The site on this target, a TfoX N-terminal domain-containing protein from Intrasporangiaceae, posed a problem of mixed chemistry. Its loops carried aromatic rings and methionines alongside lysine, arginine and open stretches of backbone, so a binder had to cover greasy side chains while leaving the polar groups with partners. The binder was a 117-residue nanobody. All structures and outcomes described here came from a prediction model rather than from measurement, and real binding may differ.

Target sequence: MTKPTDDGRAKFDVLVEELSAELDVQRASMFGMPSIKRRGGKAFAGLYGDDMVFKLDGPAHAEALSLEGAHLFEPMAGRPMKAWVQVPPAHEQRWLELAKAAEQALG

Starting nanobody: QLQLVESGGGLVQAGGSMRLSCAASGSIDGYGMGWHRQAPGKQRELVAAIGFGMTDYDDSVKGRFTISRDNTKNTVYLQMNSLKVEDTAVYYCARWGYEDLNEPGYWGQGTQVTVSS

The two are predicted to dock like this:
Amino acid sequence: MTKPTDDGRAKFDVLVEELSAELDVQRASMFGMPSIKRRGGKAFAGLYGDDMVFKLDGPAHAEALSLEGAHLFEPMAGRPMKAWVQVPPAHEQRWLELAKAAEQALG
Amino acid sequence: QLQLVESGGGLVQAGGSMRLSCAASGSIDGYGMGWHRQAPGKQRELVAAIGFGMTDYDDSVKGRFTISRDNTKNTVYLQMNSLKVEDTAVYYCARWGYEDLNEPGYWGQGTQVTVSS
Repeated sequence: MTKPTDDGRAKFDVLVEELSAELDVQRASMFGMPSIKRRGGKAFAGLYGDDMVFKLDGPAHAEALSLEGAHLFEPMAGRPMKAWVQVPPAHEQRWLELAKAAEQALG
Repeated sequence: QLQLVESGGGLVQAGGSMRLSCAASGSIDGYGMGWHRQAPGKQRELVAAIGFGMTDYDDSVKGRFTISRDNTKNTVYLQMNSLKVEDTAVYYCARWGYEDLNEPGYWGQGTQVTVSS
């Protein structure tokens, strides 16, 4: 199962708090994943297991994919979601900037 | 064109149980499936979802409702126990694709569930 650990959930909660200080976002659920959406809008980030997934475009997408252990989000084997990049918690210090980039990419 | 047909709704007394079924005209294997509901005067909201290695429930139904699927029958179920008047709504079956997890790509026409006191 892809349930987050307590530690993973705690890191997600910190990220939501940090992001909320700068942007108008809400907690949401994206197919059972704890997620973050723009208020009144769509989700742009989620917690899959203990990894974050971010919906990105342009340079931020490429930069996120360059991180060691990052890959396209692929919840269905053989069917990667091209806009969503899965980033392991080893890069948690990058999560705030990636979340902001994902929110901005919503337009 | 995929079609989703809900059944099993109706009138039930508070505290009772009811099972909804959703028959798909095509394969649901590998896709996310879910149940949403829309109460009078409210927006449609997610009730339960299953797929992509995940299962989730709205807090208001957790412990009372169970989503399940039978991929060989292309059918999704919602078992509803300990029903409350607040559960009264039209219940919709939905299927997500793998391109956009924000909203489903296919919806059923809905089945009415009415919980009387």

Residues are numbered sequentially along each chain, not by an antibody scheme. At the start, binder residues A49, F52 and M54 of CDR2 and W96 of CDR3 gathered around target F31, and binder D56 hydrogen-bonded to target S29. Further along CDR3, Y98 met target M76 and R79, L101 met target M30 and M81, and D100 and N102 engaged target K42. This design was the first reference, meaning the best design so far, against which a mutant was compared.

The first mutant carried G32N in CDR1 and ranked far better. Glycine had only grazed target F31, whereas asparagine rested against it. Binder F52 also gained target F73 while leaving M76, binder Y98 and E99 reached target M81, and binder M54 lost target F31. The small amide probably filled a gap beside the ring and helped the neighboring loops settle. G32N was carried forward in the new reference.

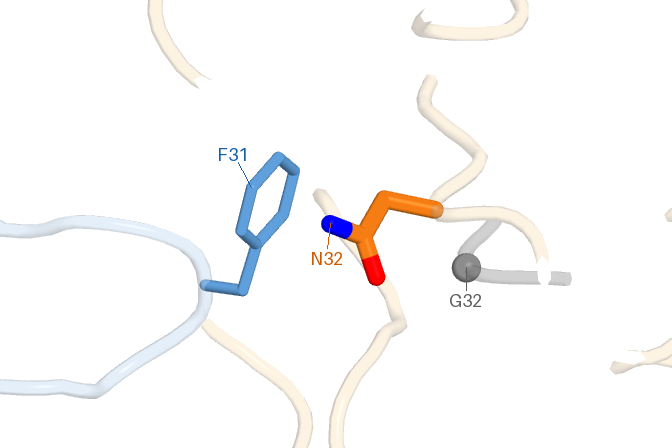
Binder edit G32N beside target F31, with the old residue in gray, the new one in orange and the target in blue. Dashes in these pictures mark polar contacts in a single prediction; the discussion ignores those that don't recur across predictions.

Y31W, one position earlier in CDR1, ranked worse than the reference. The tyrosine had hydrogen-bonded to target R79, which tryptophan hardly reached. A backbone hydrogen bond appeared between binder G30 and that arginine, but binder F52 lost target F73. The larger ring, lacking a hydroxyl, seemed a poorer partner for this polar spot, and tyrosine stayed.

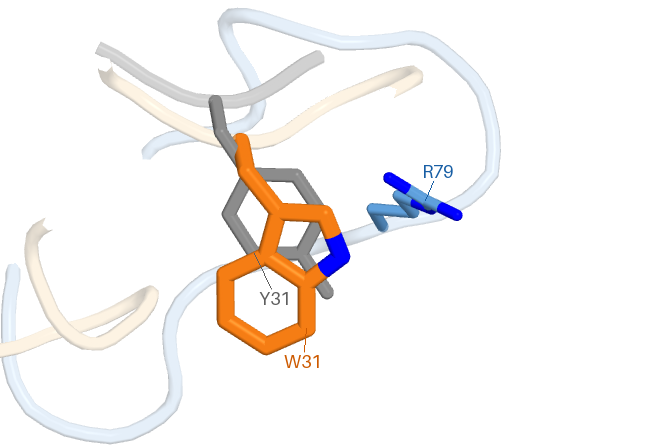
Binder edit Y31W with target R79.

With G105A in CDR3, the ranking was essentially unchanged. Neither glycine nor alanine made a lasting contact with the target, so the added methyl group apparently had nothing to contribute or disturb. The edit was not kept.

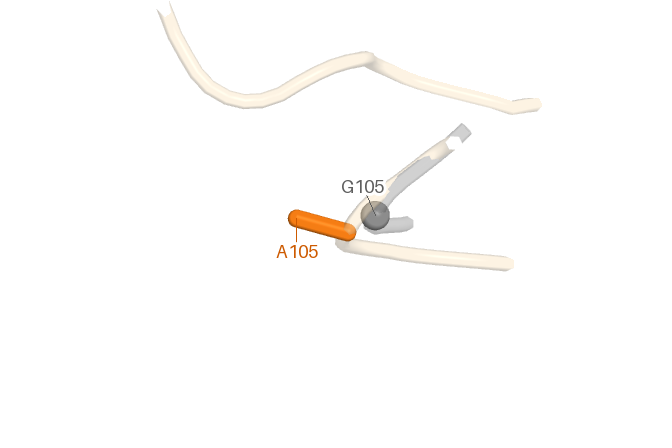
Binder edit G105A, with no target residue near enough to be drawn.

Shortening a CDR3 acid through E99D gave a mutant that ranked worse. Glutamate had lain against target M81 and K82, while aspartate held only M81, and binder Y98 lost its own contact with that methionine. Since the charge was the same, the likely cause was reach: the extra methylene let glutamate span both target residues. The reference kept E99.

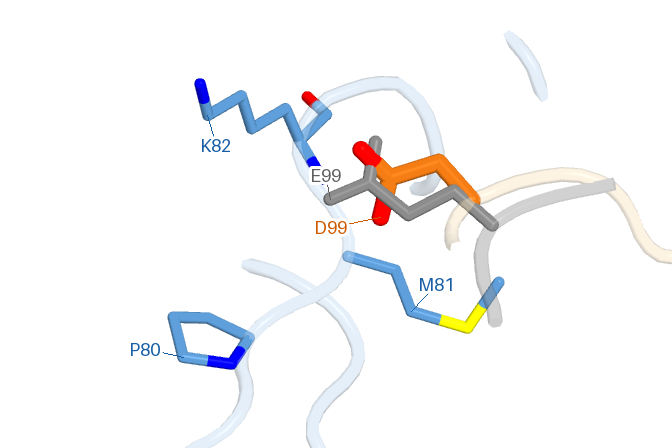
Binder edit E99D alongside target P80, M81 and K82.

The CDR2 edit D56Y ranked far worse. Aspartate had touched target F31 and G32 and formed hydrogen bonds to target S29 and the backbone of G32. Tyrosine still touched F31 and G32 but made neither bond. Binder M54 gained target Y48, while binder Y98 lost target M81 and its bond to the backbone of target R79. Changes as far away as CDR3 suggested that the bulky ring had shifted the binder's seating, and the edit was dropped.

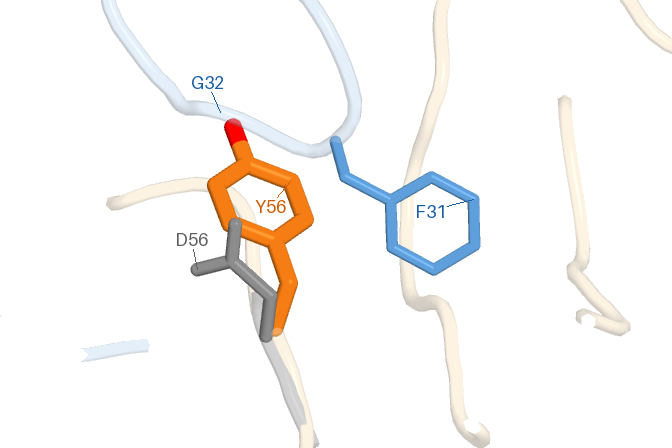
Binder edit D56Y with target F31 and G32, the old binder overlaid on the new pose.

N32D exchanged the CDR1 amide for an acid, and the mutant ranked far worse. Asparagine had leaned on target F31, but with aspartate the binder could not be placed reliably, leaving no new contacts to compare. The side chains are almost the same shape, so charge was the plausible culprit: a carboxylate is costly to strip of water beside a phenyl ring. N32 remained.

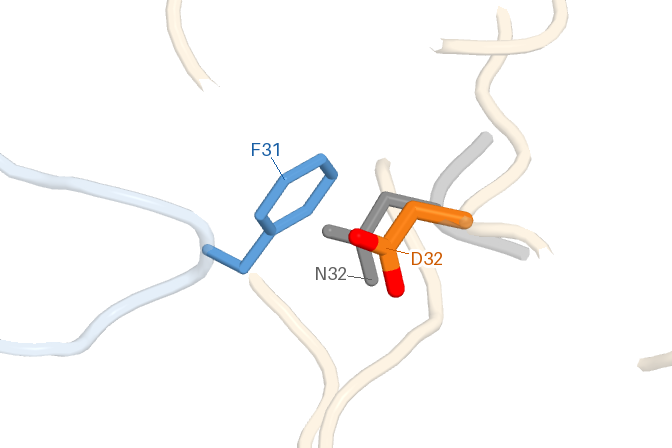
Binder edit N32D next to target F31.

A hydrophobic residue at the same position, N32V, ranked worse. Valine contacted target F31 as asparagine had, yet binder A49 came away from that ring and binder F52 from target F73. Touching F31 was evidently not enough, and the branched side chain may have fitted less well among the residues around it. The reference was unchanged.

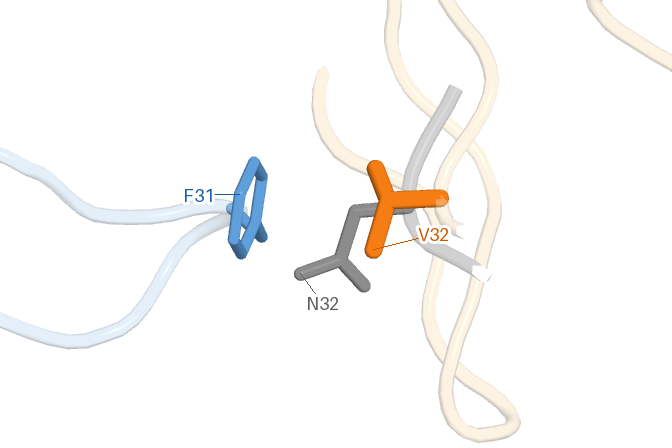
Binder edit N32V with target F31.

The D56S mutant ranked about level with the reference. Serine made only glancing contact with target F31 and G32, without the aspartate's hydrogen bonds to target S29 and the G32 backbone. Those bonds thus appeared dispensable in this design, which pointed to bulk as the main trouble with the earlier tyrosine. D56 was retained.

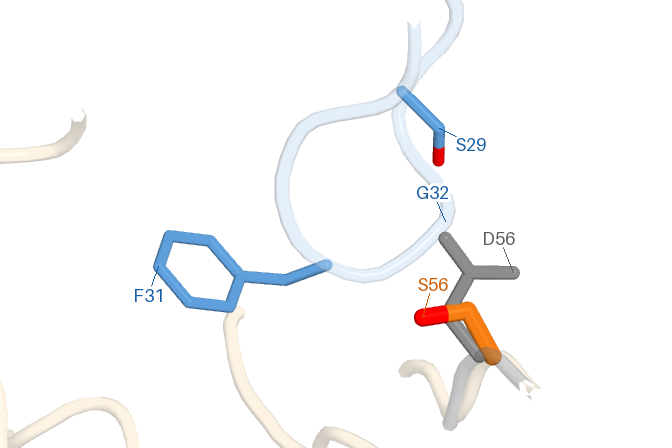
Binder edit D56S near target S29, F31 and G32.

Y98S in CDR3 ranked far worse. Tyrosine had stretched across target M76, R79 and M81 and hydrogen-bonded to the R79 backbone, whereas serine merely brushed M81. Binder Y31 moved into closer contact with target R79 without making up the difference. Serine was probably too short to engage this target loop, and the edit was discarded.

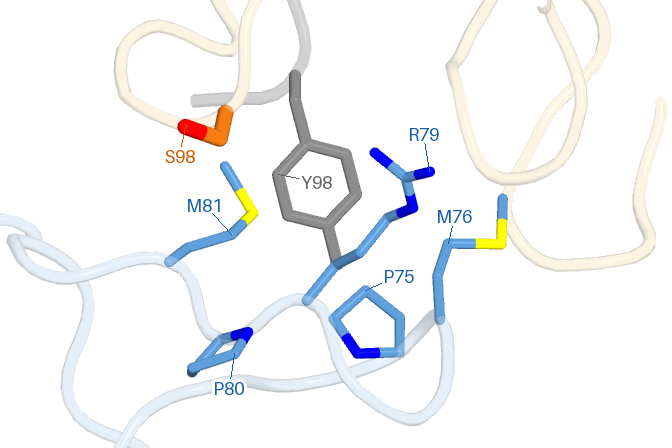
Binder edit Y98S facing target P75, M76, R79, P80 and M81.

Placing proline in CDR1 with N32P left the design ranking worse. Like asparagine, proline sat against target F31, and binder M54 regained that ring, but binder F52 lost target F73. Valine had cost the same contact, which hinted that residue 32 mattered partly through its effect on the position of F52. Asparagine stayed in the reference.

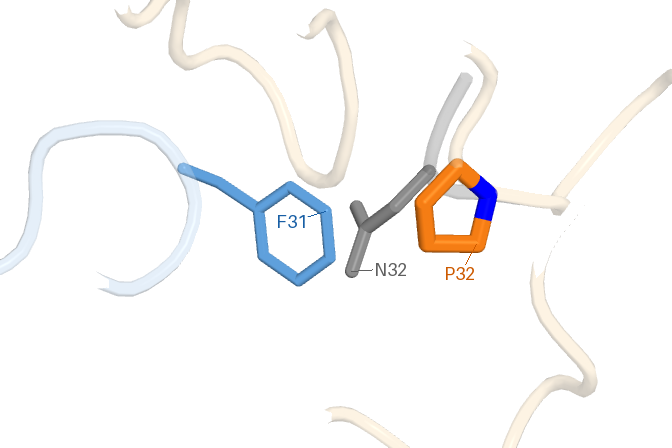
Binder edit N32P beside target F31.

M54G removed a side chain from CDR2, and this mutant ranked far better. Methionine had rested on target G32 and M33. In its absence, the backbones of binder G53 and G54 both hydrogen-bonded to the backbone of target F31. Binder D56 also bonded to that backbone and traded its packing against target G32 for S29. Glycine's small size and conformational freedom probably let the main chains approach closely enough to pair, which outweighed the lost hydrophobic contact. The reference now carried G32N and M54G.

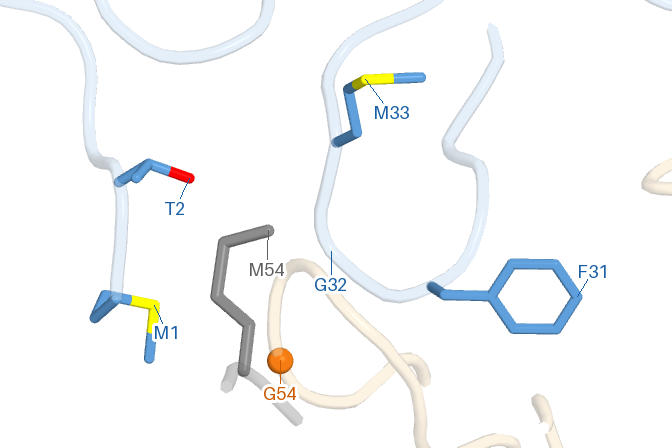
Binder edit M54G with target M1, T2, F31, G32 and M33.

On this reference, the reversion N32G ranked worse. Contact between residue 32 and target F31 became faint again, and binder Y31 lost its hydrogen bond to target R79. Binder F52 left target M33 and F73 for M76 and M1, forming a backbone hydrogen bond with the latter. Asparagine therefore still contributed with G54 present, and it was kept.

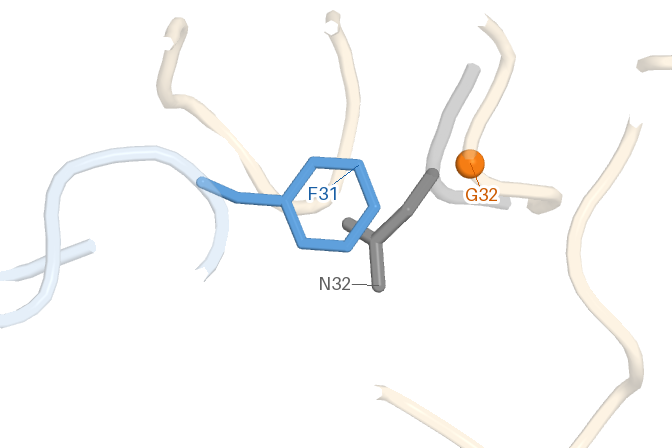
Binder edit N32G near target F31.

N102D in CDR3 made no appreciable difference to the ranking. Asparagine had contacted target K42 and A43 and hydrogen-bonded to the A43 backbone. Aspartate gave up A43 and formed a salt bridge with K42, while binder F52 gained target M81 and binder Y98 gained target P75. One polar interaction seemed to have replaced another of similar worth, and the edit was not adopted.

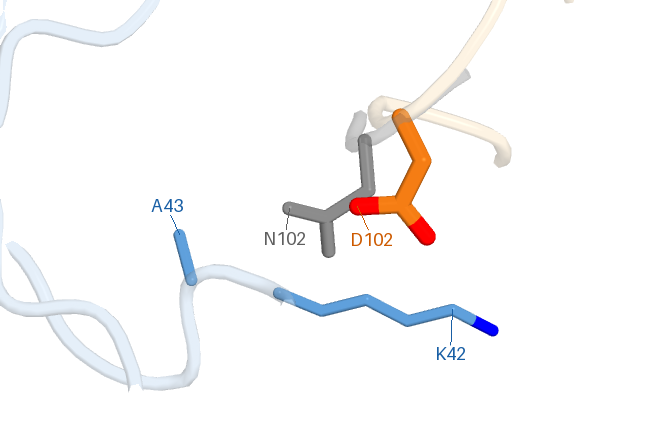
Binder edit N102D with target K42 and A43.

The mutant bearing G54E in CDR2 ranked far worse. The backbone hydrogen bonds from binder residues 53 and 54 to target F31 disappeared, and glutamate lay against target M1 instead. Binder F52 also lost target M33, and binder D56 no longer nestled against target S29. Taken with the methionine result, this suggested that a long side chain here, greasy or charged, obstructed backbone pairing. G54 stayed.

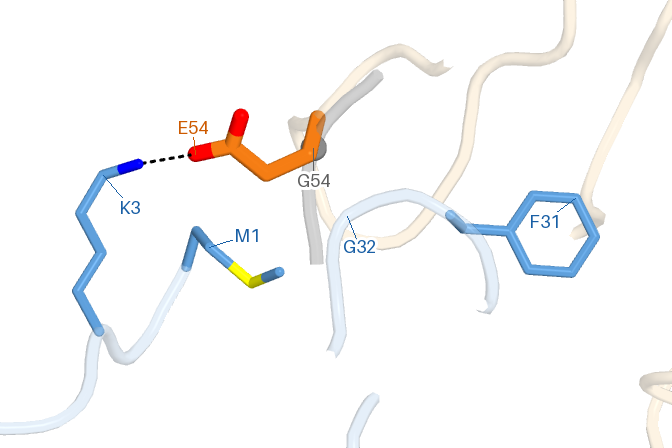
Binder edit G54E among target M1, K3, F31 and G32.

Y98N ranked about the same as the reference. Tyrosine had covered target M76, R79 and M81 and bonded to the backbones of M76 and R79, while asparagine kept only a contact with R79. Binder Y31 switched from hydrogen-bonding to that arginine to lying against it. The contacts did not readily explain why so much could be lost without cost. Reaching R79 may have separated asparagine from serine, although the two were tested on different references. Tyrosine was retained.

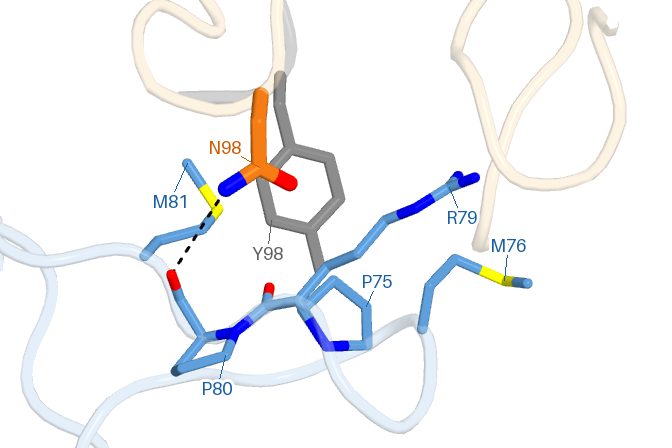
Binder edit Y98N with target P75, M76, R79, P80 and M81.

After T55V in CDR2, the design ranked neither clearly better nor worse. Threonine and the similarly shaped valine both only skimmed target F31 and G32, so the hydroxyl appeared to matter little to the interface. The reference kept T55.

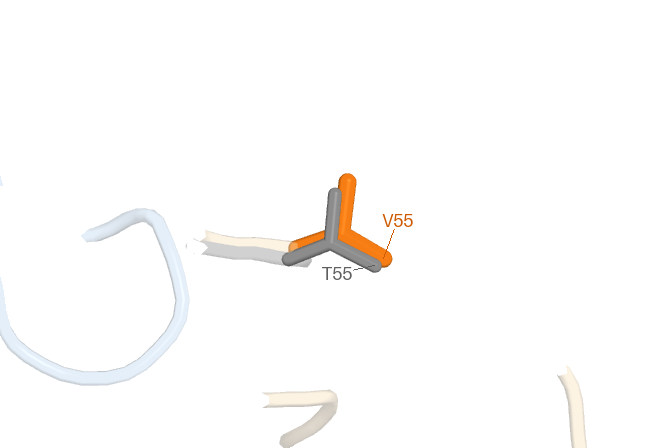
Binder edit T55V, with no target residue close enough to be shown.

The best design overall was the starting nanobody with G32N and M54G. It ranked far better than the start, and its interface was predicted with confidence.

Final nanobody: QLQLVESGGGLVQAGGSMRLSCAASGSIDGYNMGWHRQAPGKQRELVAAIGFGGTDYDDSVKGRFTISRDNTKNTVYLQMNSLKVEDTAVYYCARWGYEDLNEPGYWGQGTQVTVSS

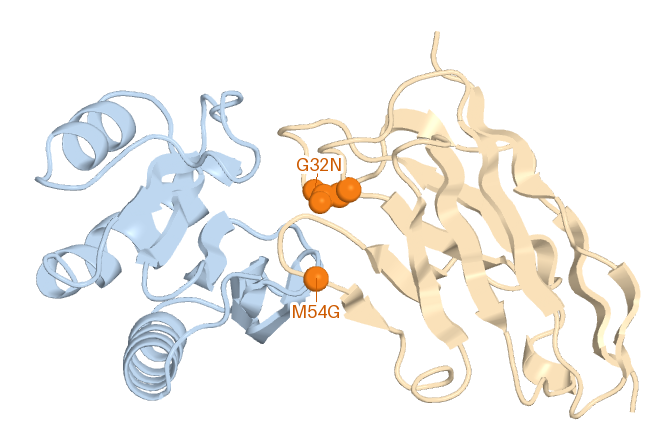
The whole final complex, with the target in pale blue, the binder in pale orange and the edits G32N and M54G marked by orange spheres.

The predictions favored a binder that engaged both the ring and the backbone of target F31. Binder N32, A49, F52, W96 and L101 surrounded that residue, although only position 32 among them was varied. There the neutral amide ranked above glycine, valine and proline, each of which lacked the contact between binder F52 and target F73, and far above aspartate. At binder position 54, glycine allowed CDR2 to pair with the target backbone, and position 56 suited a small polar residue, either aspartate or serine.

Around this center, the predictions favored binder Y31 against target R79, the full length of glutamate at binder position 99 against target M81 and K82, and a residue at binder position 98 able to reach target R79, whether tyrosine or asparagine. Binder positions 55, 102 and 105 tolerated the conservative edits tried. The binder residues most clearly to be avoided were an acid at 32, a long side chain at 54, a bulky ring at 56 and serine at 98, followed by tryptophan at 31 and the shorter acid at 99.